# Side-chain recognition between a minibinder and MSS4

The starting design was a 65-residue helical minibinder that rested its third and fourth helices against MSS4, a guanine nucleotide exchange factor from Saccharomycetaceae.

Target sequence: MRAQCAFPGCHSAIIEITEPRTAQLPPDALESFQLMQRPDSKLGQFVIVDDVWDFDNIGVSKDLPNQSKPIEVSFNWNNKHYSVDRCIKYLICADCDRGPIGVVVHTKENQQLYILSLDSTSSK

Starting binder sequence: QSLEELVLDLQEIIGELGIEIVEALKKMSFSEQDKFWFDVVNEFPENRRLNRVLFPIIKEIKKMQ

Modelled complex:
Amino acid sequence: MRAQCAFPGCHSAIIEITEPRTAQLPPDALESFQLMQRPDSKLGQFVIVDDVWDFDNIGVSKDLPNQSKPIEVSFNWNNKHYSVDRCIKYLICADCDRGPIGVVVHTKENQQLYILSLDSTSSK
Amino acid sequence: QSLEELVLDLQEIIGELGIEIVEALKKMSFSEQDKFWFDVVNEFPENRRLNRVLFPIIKEIKKMQ
Repeated sequence: MRAQCAFPGCHSAIIEITEPRTAQLPPDALESFQLMQRPDSKLGQFVIVDDVWDFDNIGVSKDLPNQSKPIEVSFNWNNKHYSVDRCIKYLICADCDRGPIGVVVHTKENQQLYILSLDSTSSK
Repeated sequence: QSLEELVLDLQEIIGELGIEIVEALKKMSFSEQDKFWFDVVNEFPENRRLNRVLFPIIKEIKKMQ
């Protein structure tokens, strides 16, 4: 399966969905990250990579301003536990600019991760 | 899409400077290439065509190294 842009006139390929890339995040992660949500989609599943070049194509926003409220999201991925320290950028569709469909985060474990919402994209 | 086709797409956006950028990217390390792309996004956030075309170009260049 491959995540793609959910917009009917676009469907741009984003990334192959594989088990090692998937993670379940807390139920409120979509709202905490302020991501768009497809109607009637409540999977709570995300694609996580540590290398932006693993995407087929992806757009990113400019750097986000300092956050006044902490983002309280933690999750398990790749047999490690991570806690979000801050959101650096949004992920958007490279072709149509729709989003935000994910985030680039710096974690308290000192790692930069790219987190794509499967509730913000469709699959093919 | 081949690197040759992608470079033609880049030239449609920024002209002959596209060739110079691609040759410069080939001489960069992986981390320098990453920084270049993120710097372009931060400098020209509204130029989505440029950002969209540069991403697969840099991917193809990384594969050659």

Binder residues Asp34, Trp37, Phe55, Ile58, Lys59 and Lys62 surrounded Trp53, on a helical segment of the target. Binder Phe38 and Val41 lay against Val60 in the target loop that follows, while binder Asn42 reached the target's Asp63 and Lys89. Binder Arg48 and Arg52 faced another target loop, bearing Ala94, Asp95 and Asp97.

All structures and changes in binding described here were computed, and none was measured. Each variant carried one swap in the binder and was compared with the template, the leading design at that point.

## 1. Arg48Gln

Arg48Gln was predicted to be strongly deleterious. Arginine had formed a salt bridge with target Asp97 and a hydrogen bond to the backbone of target Val60. Glutamine still touched Asp97 but made neither bond, suggesting that a shorter, neutral side chain could not link these loops. The starting design remained the template.

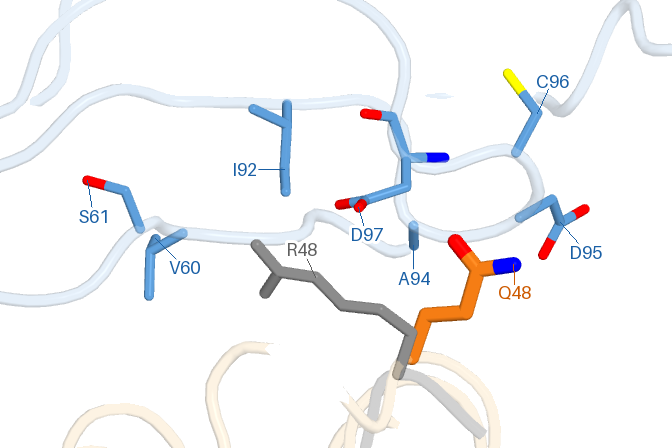
Arg48Gln near target Val60 and Asp97, with the old side chain in gray, the new one in orange and target residues in blue. Dashes in these pictures mark polar contacts in a single prediction; a bond that most other predictions lack is treated as absent in the text.

## 2. Phe55Ile

With Phe55Ile, predicted binding was much weaker. The binder's phenyl ring had nestled among the target's Val52, Trp53, Phe55, Asn57 and Ile58, and the variant could not be placed reliably. Isoleucine is also hydrophobic, but its short, branched shape was probably a poor substitute for a broad, flat ring.

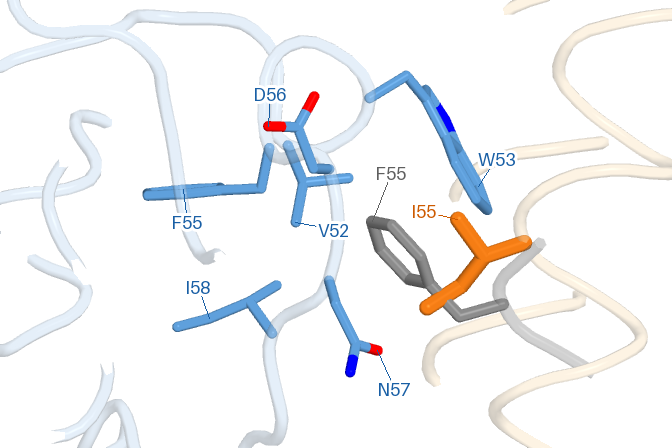
Binder Phe55Ile beside target Val52, Trp53, Phe55, Asn57 and Ile58.

## 3. Val41Ile

Val41Ile was predicted to be neutral. Both side chains leaned against target Val60, so the extra methylene found no new partner. Elsewhere, binder Phe38 lost contact with target Val52, and binder Arg52 lost a backbone hydrogen bond with target Asn57. The template kept valine.

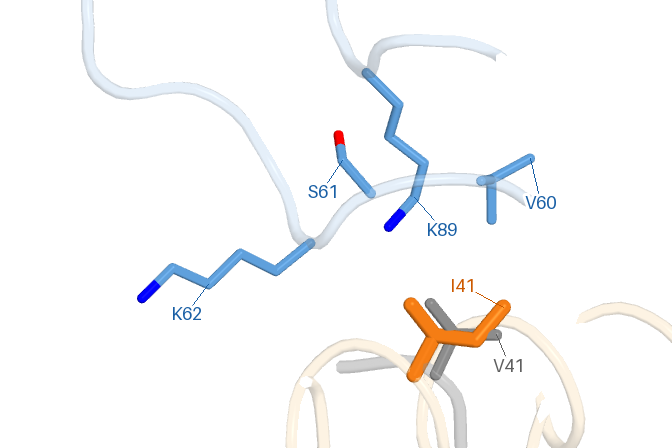
Val41Ile beside target Val60, Ser61, Lys62 and Lys89.

## 4. Arg52Leu

Arg52Leu was predicted to be highly damaging. Leucine preserved the contact with target Ala94 and the hydrogen bond from the binder's main chain to target Asn57. However, it gave up the packing and backbone hydrogen bonding that arginine had made with target Asp95. This acidic loop appeared to need more than a hydrophobic surface.

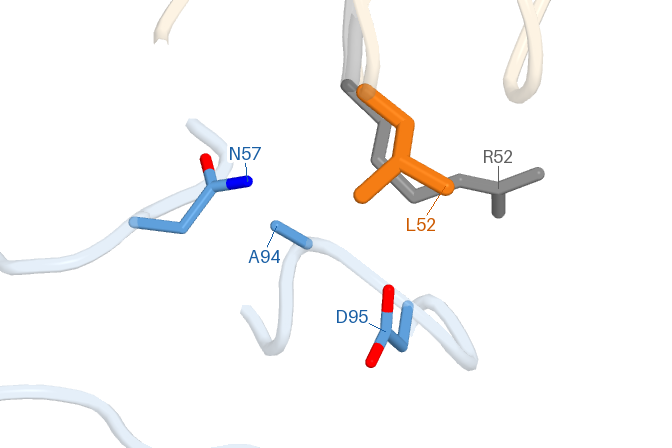
Arg52Leu with target Asn57, Ala94 and Asp95.

## 5. Arg48Glu

Predicted binding fell steeply with Arg48Glu. No dependable binding arrangement emerged, so the glutamate's contacts were unknown. The swap put a negative charge where arginine had paired with target Asp97, plausibly turning attraction into repulsion, and removed the hydrogen-bond donor for the backbone of target Val60.

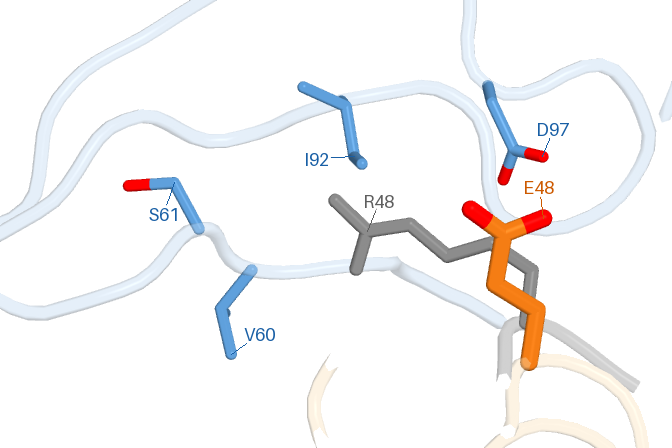
Arg48Glu near target Val60, Ile92 and Asp97.

## 6. Asp34Ala

Asp34Ala was predicted to be severely deleterious. Aspartate had both touched and hydrogen-bonded to target Trp53, and with alanine the binder's position became uncertain. A carboxylate can accept a hydrogen bond from the indole NH, whereas a methyl group cannot. That bond may have helped orient the binder around the tryptophan.

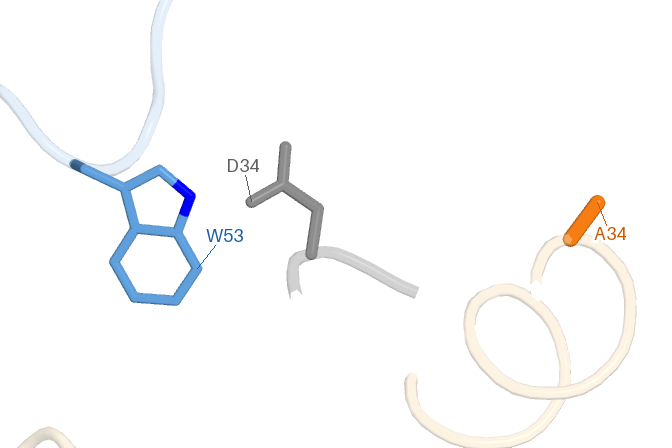
Asp34Ala beside target Trp53, with the variant laid onto the template's pose.

## 7. Phe38Leu

Predicted binding was weaker with Phe38Leu. Phenylalanine had spanned the target's Val52, Val60, Lys89 and Tyr114, but leucine only grazed Lys89. Binder Trp37 picked up a contact with target Val52, which evidently did not compensate. The smaller side chain seemed unable to cover this wide patch, and the swap was dropped.

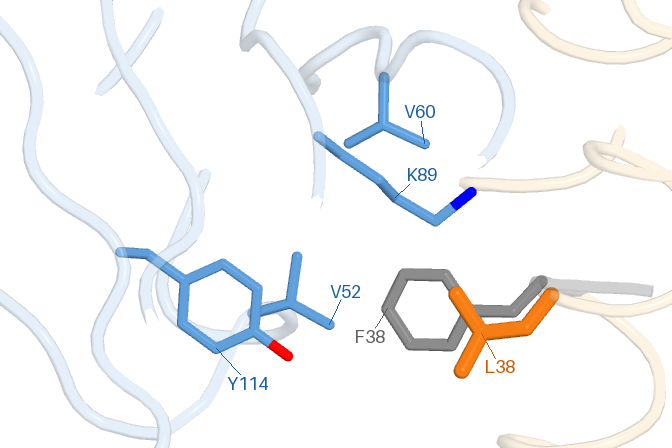
Phe38Leu among target Val52, Val60, Lys89 and Tyr114.

## 8. Phe55Tyr

Phe55Tyr was predicted to be beneficial. The ring stayed against target Trp53, Asn57 and Ile58, while packing with the target's Val52 and Phe55 gave way to hydrogen bonds with their backbones. The site apparently offered polar partners that a hydroxyl could satisfy without sacrificing the aromatic shape that isoleucine had lacked.

Neighbouring contacts also shifted. Binder Arg52 gained a salt bridge with target Asp97, and binder Asn42 settled against target Asp63. Hydrogen bonds were lost between the backbone of binder Arg52 and target Asn57, and between binder Lys59 and the backbone of target Trp53. This variant became the template.

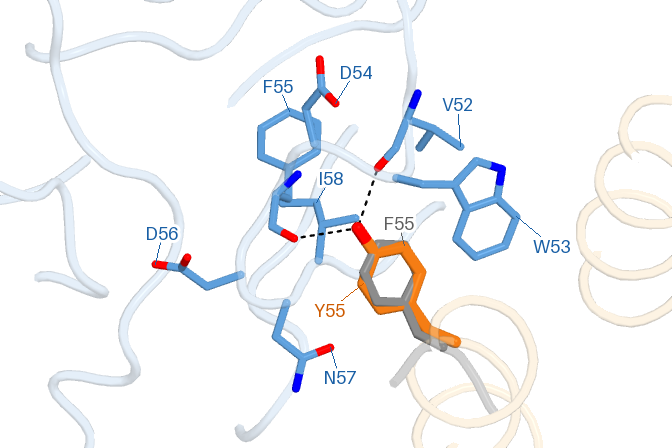
Binder Phe55Tyr alongside the target segment from Val52 to Ile58.

## 9. Arg52Tyr

On the new template, Arg52Tyr was predicted to be very damaging. Arginine now hydrogen-bonded to the backbones of target Ala94 and Asp95 as well as pairing with Asp97. The tyrosine variant had no well-defined placement. A rigid, neutral ring with one hydroxyl presumably could not reproduce the charge and spread of donors in a guanidinium group.

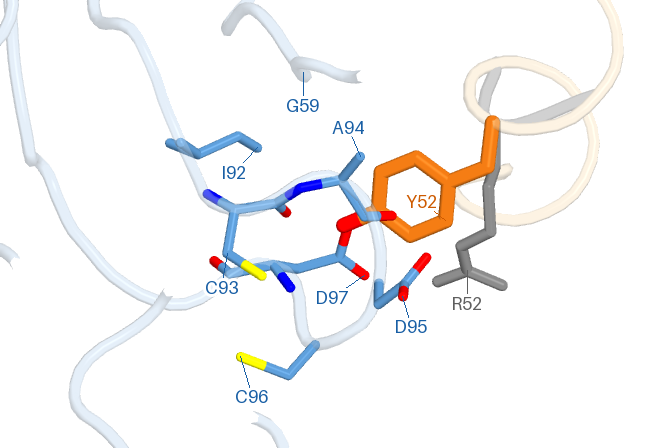
Arg52Tyr near target Ala94, Asp95 and Asp97, with the variant laid onto the template's pose.

## 10. Ile58Leu

Ile58Leu made predicted binding far weaker. Leucine touched target Trp53 just as isoleucine had, although binder Phe38 lost its contact with target Tyr114. These small differences did not explain so large an effect. The position of the side-chain branch may have mattered for the fit, and isoleucine was retained.

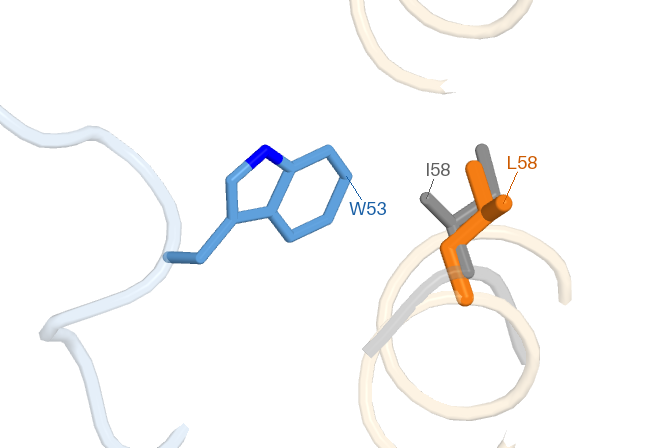
Binder Ile58Leu against target Trp53.

## 11. Asn42Asp

Asn42Asp was predicted to be deleterious. Asparagine had hydrogen-bonded to target Lys89 and to both the side chain and backbone of target Asp63. Aspartate kept the backbone bond and formed a salt bridge with Lys89, but it also brought a like charge close to Asp63. The repulsion probably outweighed the new ion pair. A neutral amide, which can both donate and accept, seemed better suited to oppositely charged neighbours.

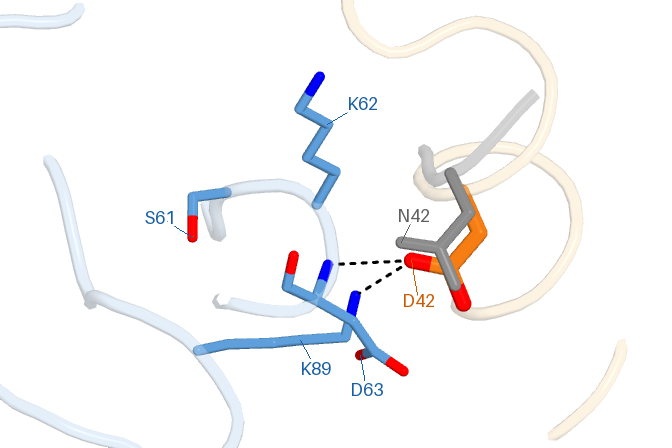
Asn42Asp near target Asp63 and Lys89.

## 12. Arg52Glu

Predicted binding was greatly weakened by Arg52Glu, and the modelled complex was too uncertain to interpret. Glutamate could replace neither arginine's hydrogen-bond donors nor its salt bridge, and it would probably be repelled by target Asp95 and Asp97. Together with the leucine and tyrosine variants, this pointed to a need for a positive donor.

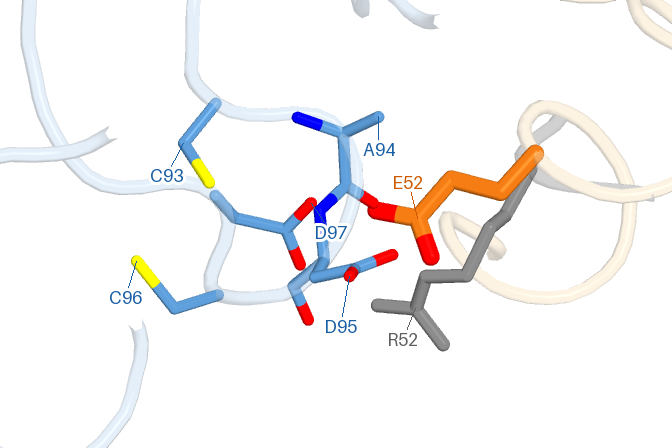
Arg52Glu by target Ala94, Asp95 and Asp97, with the variant laid onto the template's pose.

## 13. Asn42Arg

Asn42Arg was predicted to be strongly deleterious. Asparagine's hydrogen bonds with target Asp63 and Lys89 gave way to a complex with no trustworthy geometry. Although arginine might complement Asp63, it would bring extra bulk and a positive charge toward Lys89. Neither charge tried here had matched the compact amide.

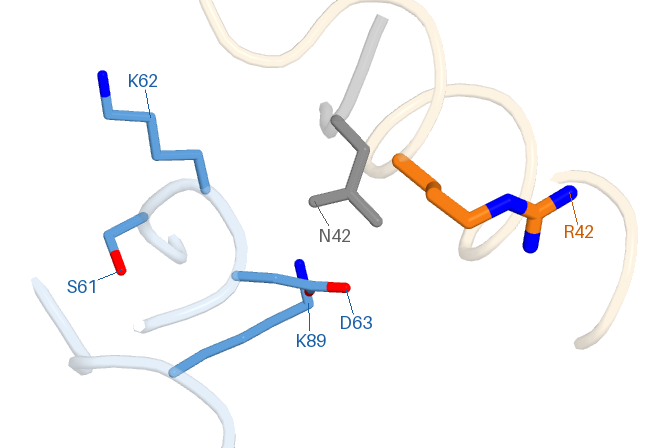
Asn42Arg near target Lys62, Asp63 and Lys89.

## 14. Arg48Asn

With Arg48Asn, predicted binding was much weaker. In this template, arginine simply lay against target Asp97, and asparagine kept that contact while adding a hydrogen bond. The contacts alone therefore did not account for the outcome. Loss of positive charge near the acidic loop was a plausible cause, since electrostatic attraction extends beyond a direct salt bridge.

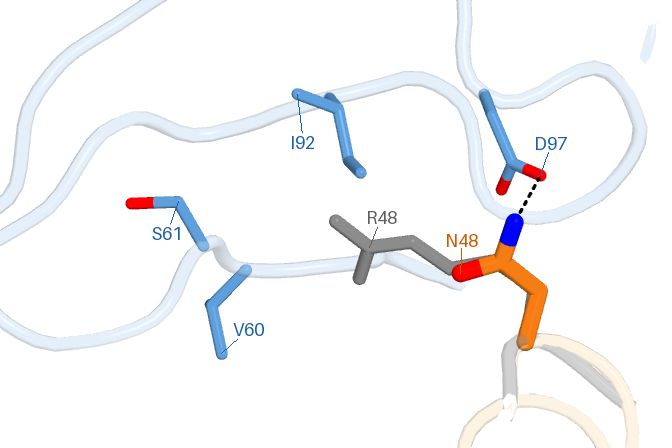
Arg48Asn near target Val60, Ile92 and Asp97.

## 15. Trp37Tyr

Trp37Tyr was predicted to be advantageous. Tryptophan had touched target Trp53 and Val60, whereas tyrosine touched only Trp53. Binder Tyr55 gained packing against target Val52, while binder Val41 lost its contact with target Val60 and binder Asn42 no longer packed against target Asp63. The smaller ring may have let its neighbours settle better, though the contacts gave no clear explanation. This variant, carrying both Tyr37 and Tyr55, became the template.

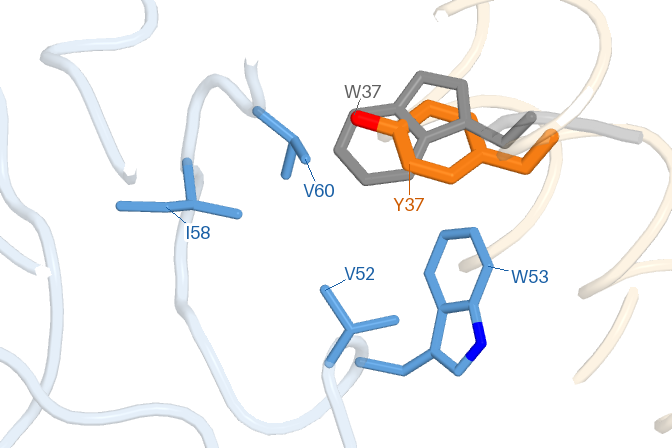
Trp37Tyr beside target Val52, Trp53, Ile58 and Val60.

## 16. Arg48Trp

Arg48Trp was predicted to be highly damaging. In the updated template, arginine again formed a salt bridge with target Asp97. Tryptophan lay against Asp97 and reached target Ile92, but could not make the ion pair. Added hydrophobic contact seemed a poor exchange for positive charge, which every replacement at this position had removed.

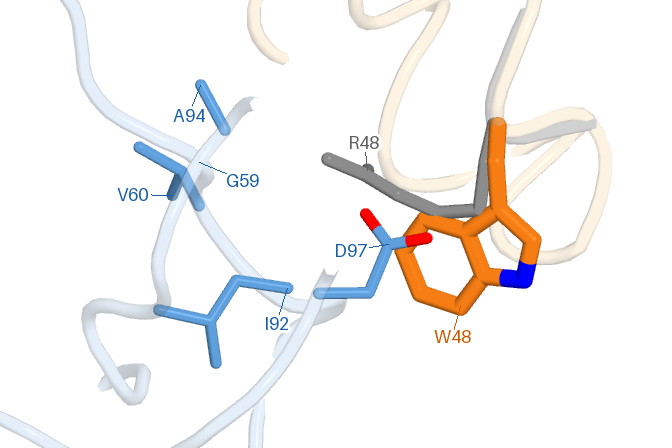
Arg48Trp near target Ile92, Ala94 and Asp97.

## 17. Asp34Tyr

Predicted binding dropped sharply with Asp34Tyr, and the binder's orientation could not be established. Tyrosine can form hydrogen bonds, but its hydroxyl lies much farther from the main chain than the carboxylate that had engaged target Trp53. Taken with the alanine variant, this suggested a preference for a short side chain with a well-placed acceptor.

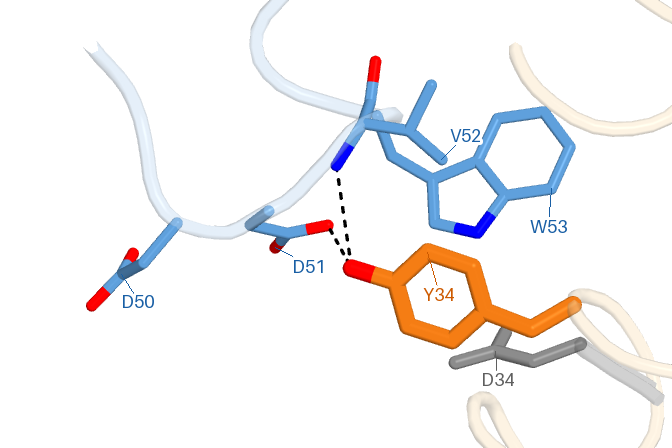
Asp34Tyr beside the target segment from Asp50 to Trp53.

## 18. Tyr37Lys

Tyr37Lys was predicted to be severely deleterious. Tyrosine had rested against target Trp53, whereas the lysine variant yielded no reliable model of the complex. A flexible, charged chain probably could not supply the flat surface that both tryptophan and tyrosine had offered. The template kept Tyr37.

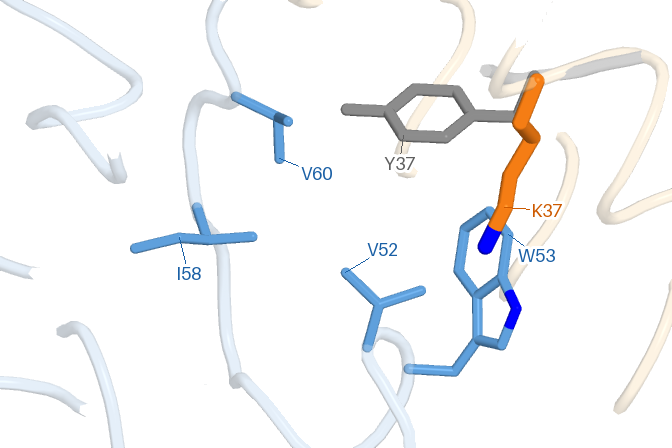
Tyr37Lys near target Val52, Trp53 and Val60, with the variant laid onto the template's pose.

## The final design and what the target favored

The best design overall was variant 15, which combined Phe55Tyr with Trp37Tyr. Its predicted binding was much stronger than that of the starting design, and its interface was modelled with confidence.

Final binder sequence: QSLEELVLDLQEIIGELGIEIVEALKKMSFSEQDKFYFDVVNEFPENRRLNRVLYPIIKEIKKMQ

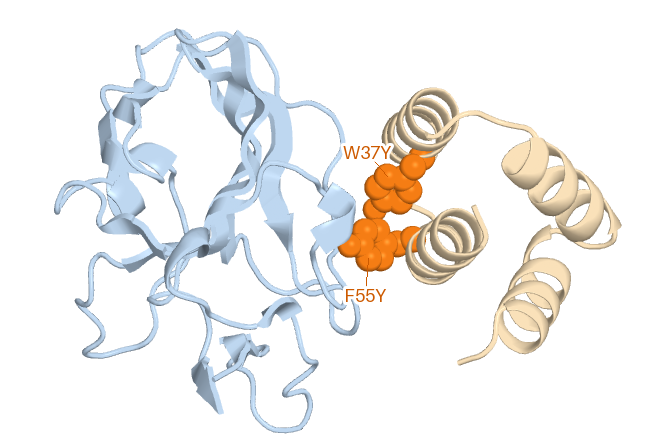
The final complex, with the target in pale blue, the binder in pale orange and the changed side chains, Tyr37 and Tyr55, as orange spheres.

The predictions favored a closely fitted collar around target Trp53. In the binder, this meant a short hydrogen-bond acceptor at Asp34, isoleucine at 58, and aromatic rings at 37 and 55. Tyrosine was preferred at both ring positions, and at 55 it added hydrogen bonds to the target backbone. Binder Lys59 and Lys62 completed the collar but were never varied. Nearby, binder Phe38 covered the patch around target Val60 and Tyr114 better than leucine, while position 41 tolerated valine or isoleucine.

On the polar side, the predictions favored arginine at binder positions 48 and 52, facing the target loop that carries Asp95 and Asp97, and a neutral asparagine at 42, between target Asp63 and Lys89. They argued against replacing the interface rings with non-aromatic chains, removing either arginine's positive charge, charging position 42, or exchanging Asp34 for a tiny or bulky side chain. Even isoleucine and leucine were not interchangeable at 58, and a new contact did not by itself make predicted binding stronger.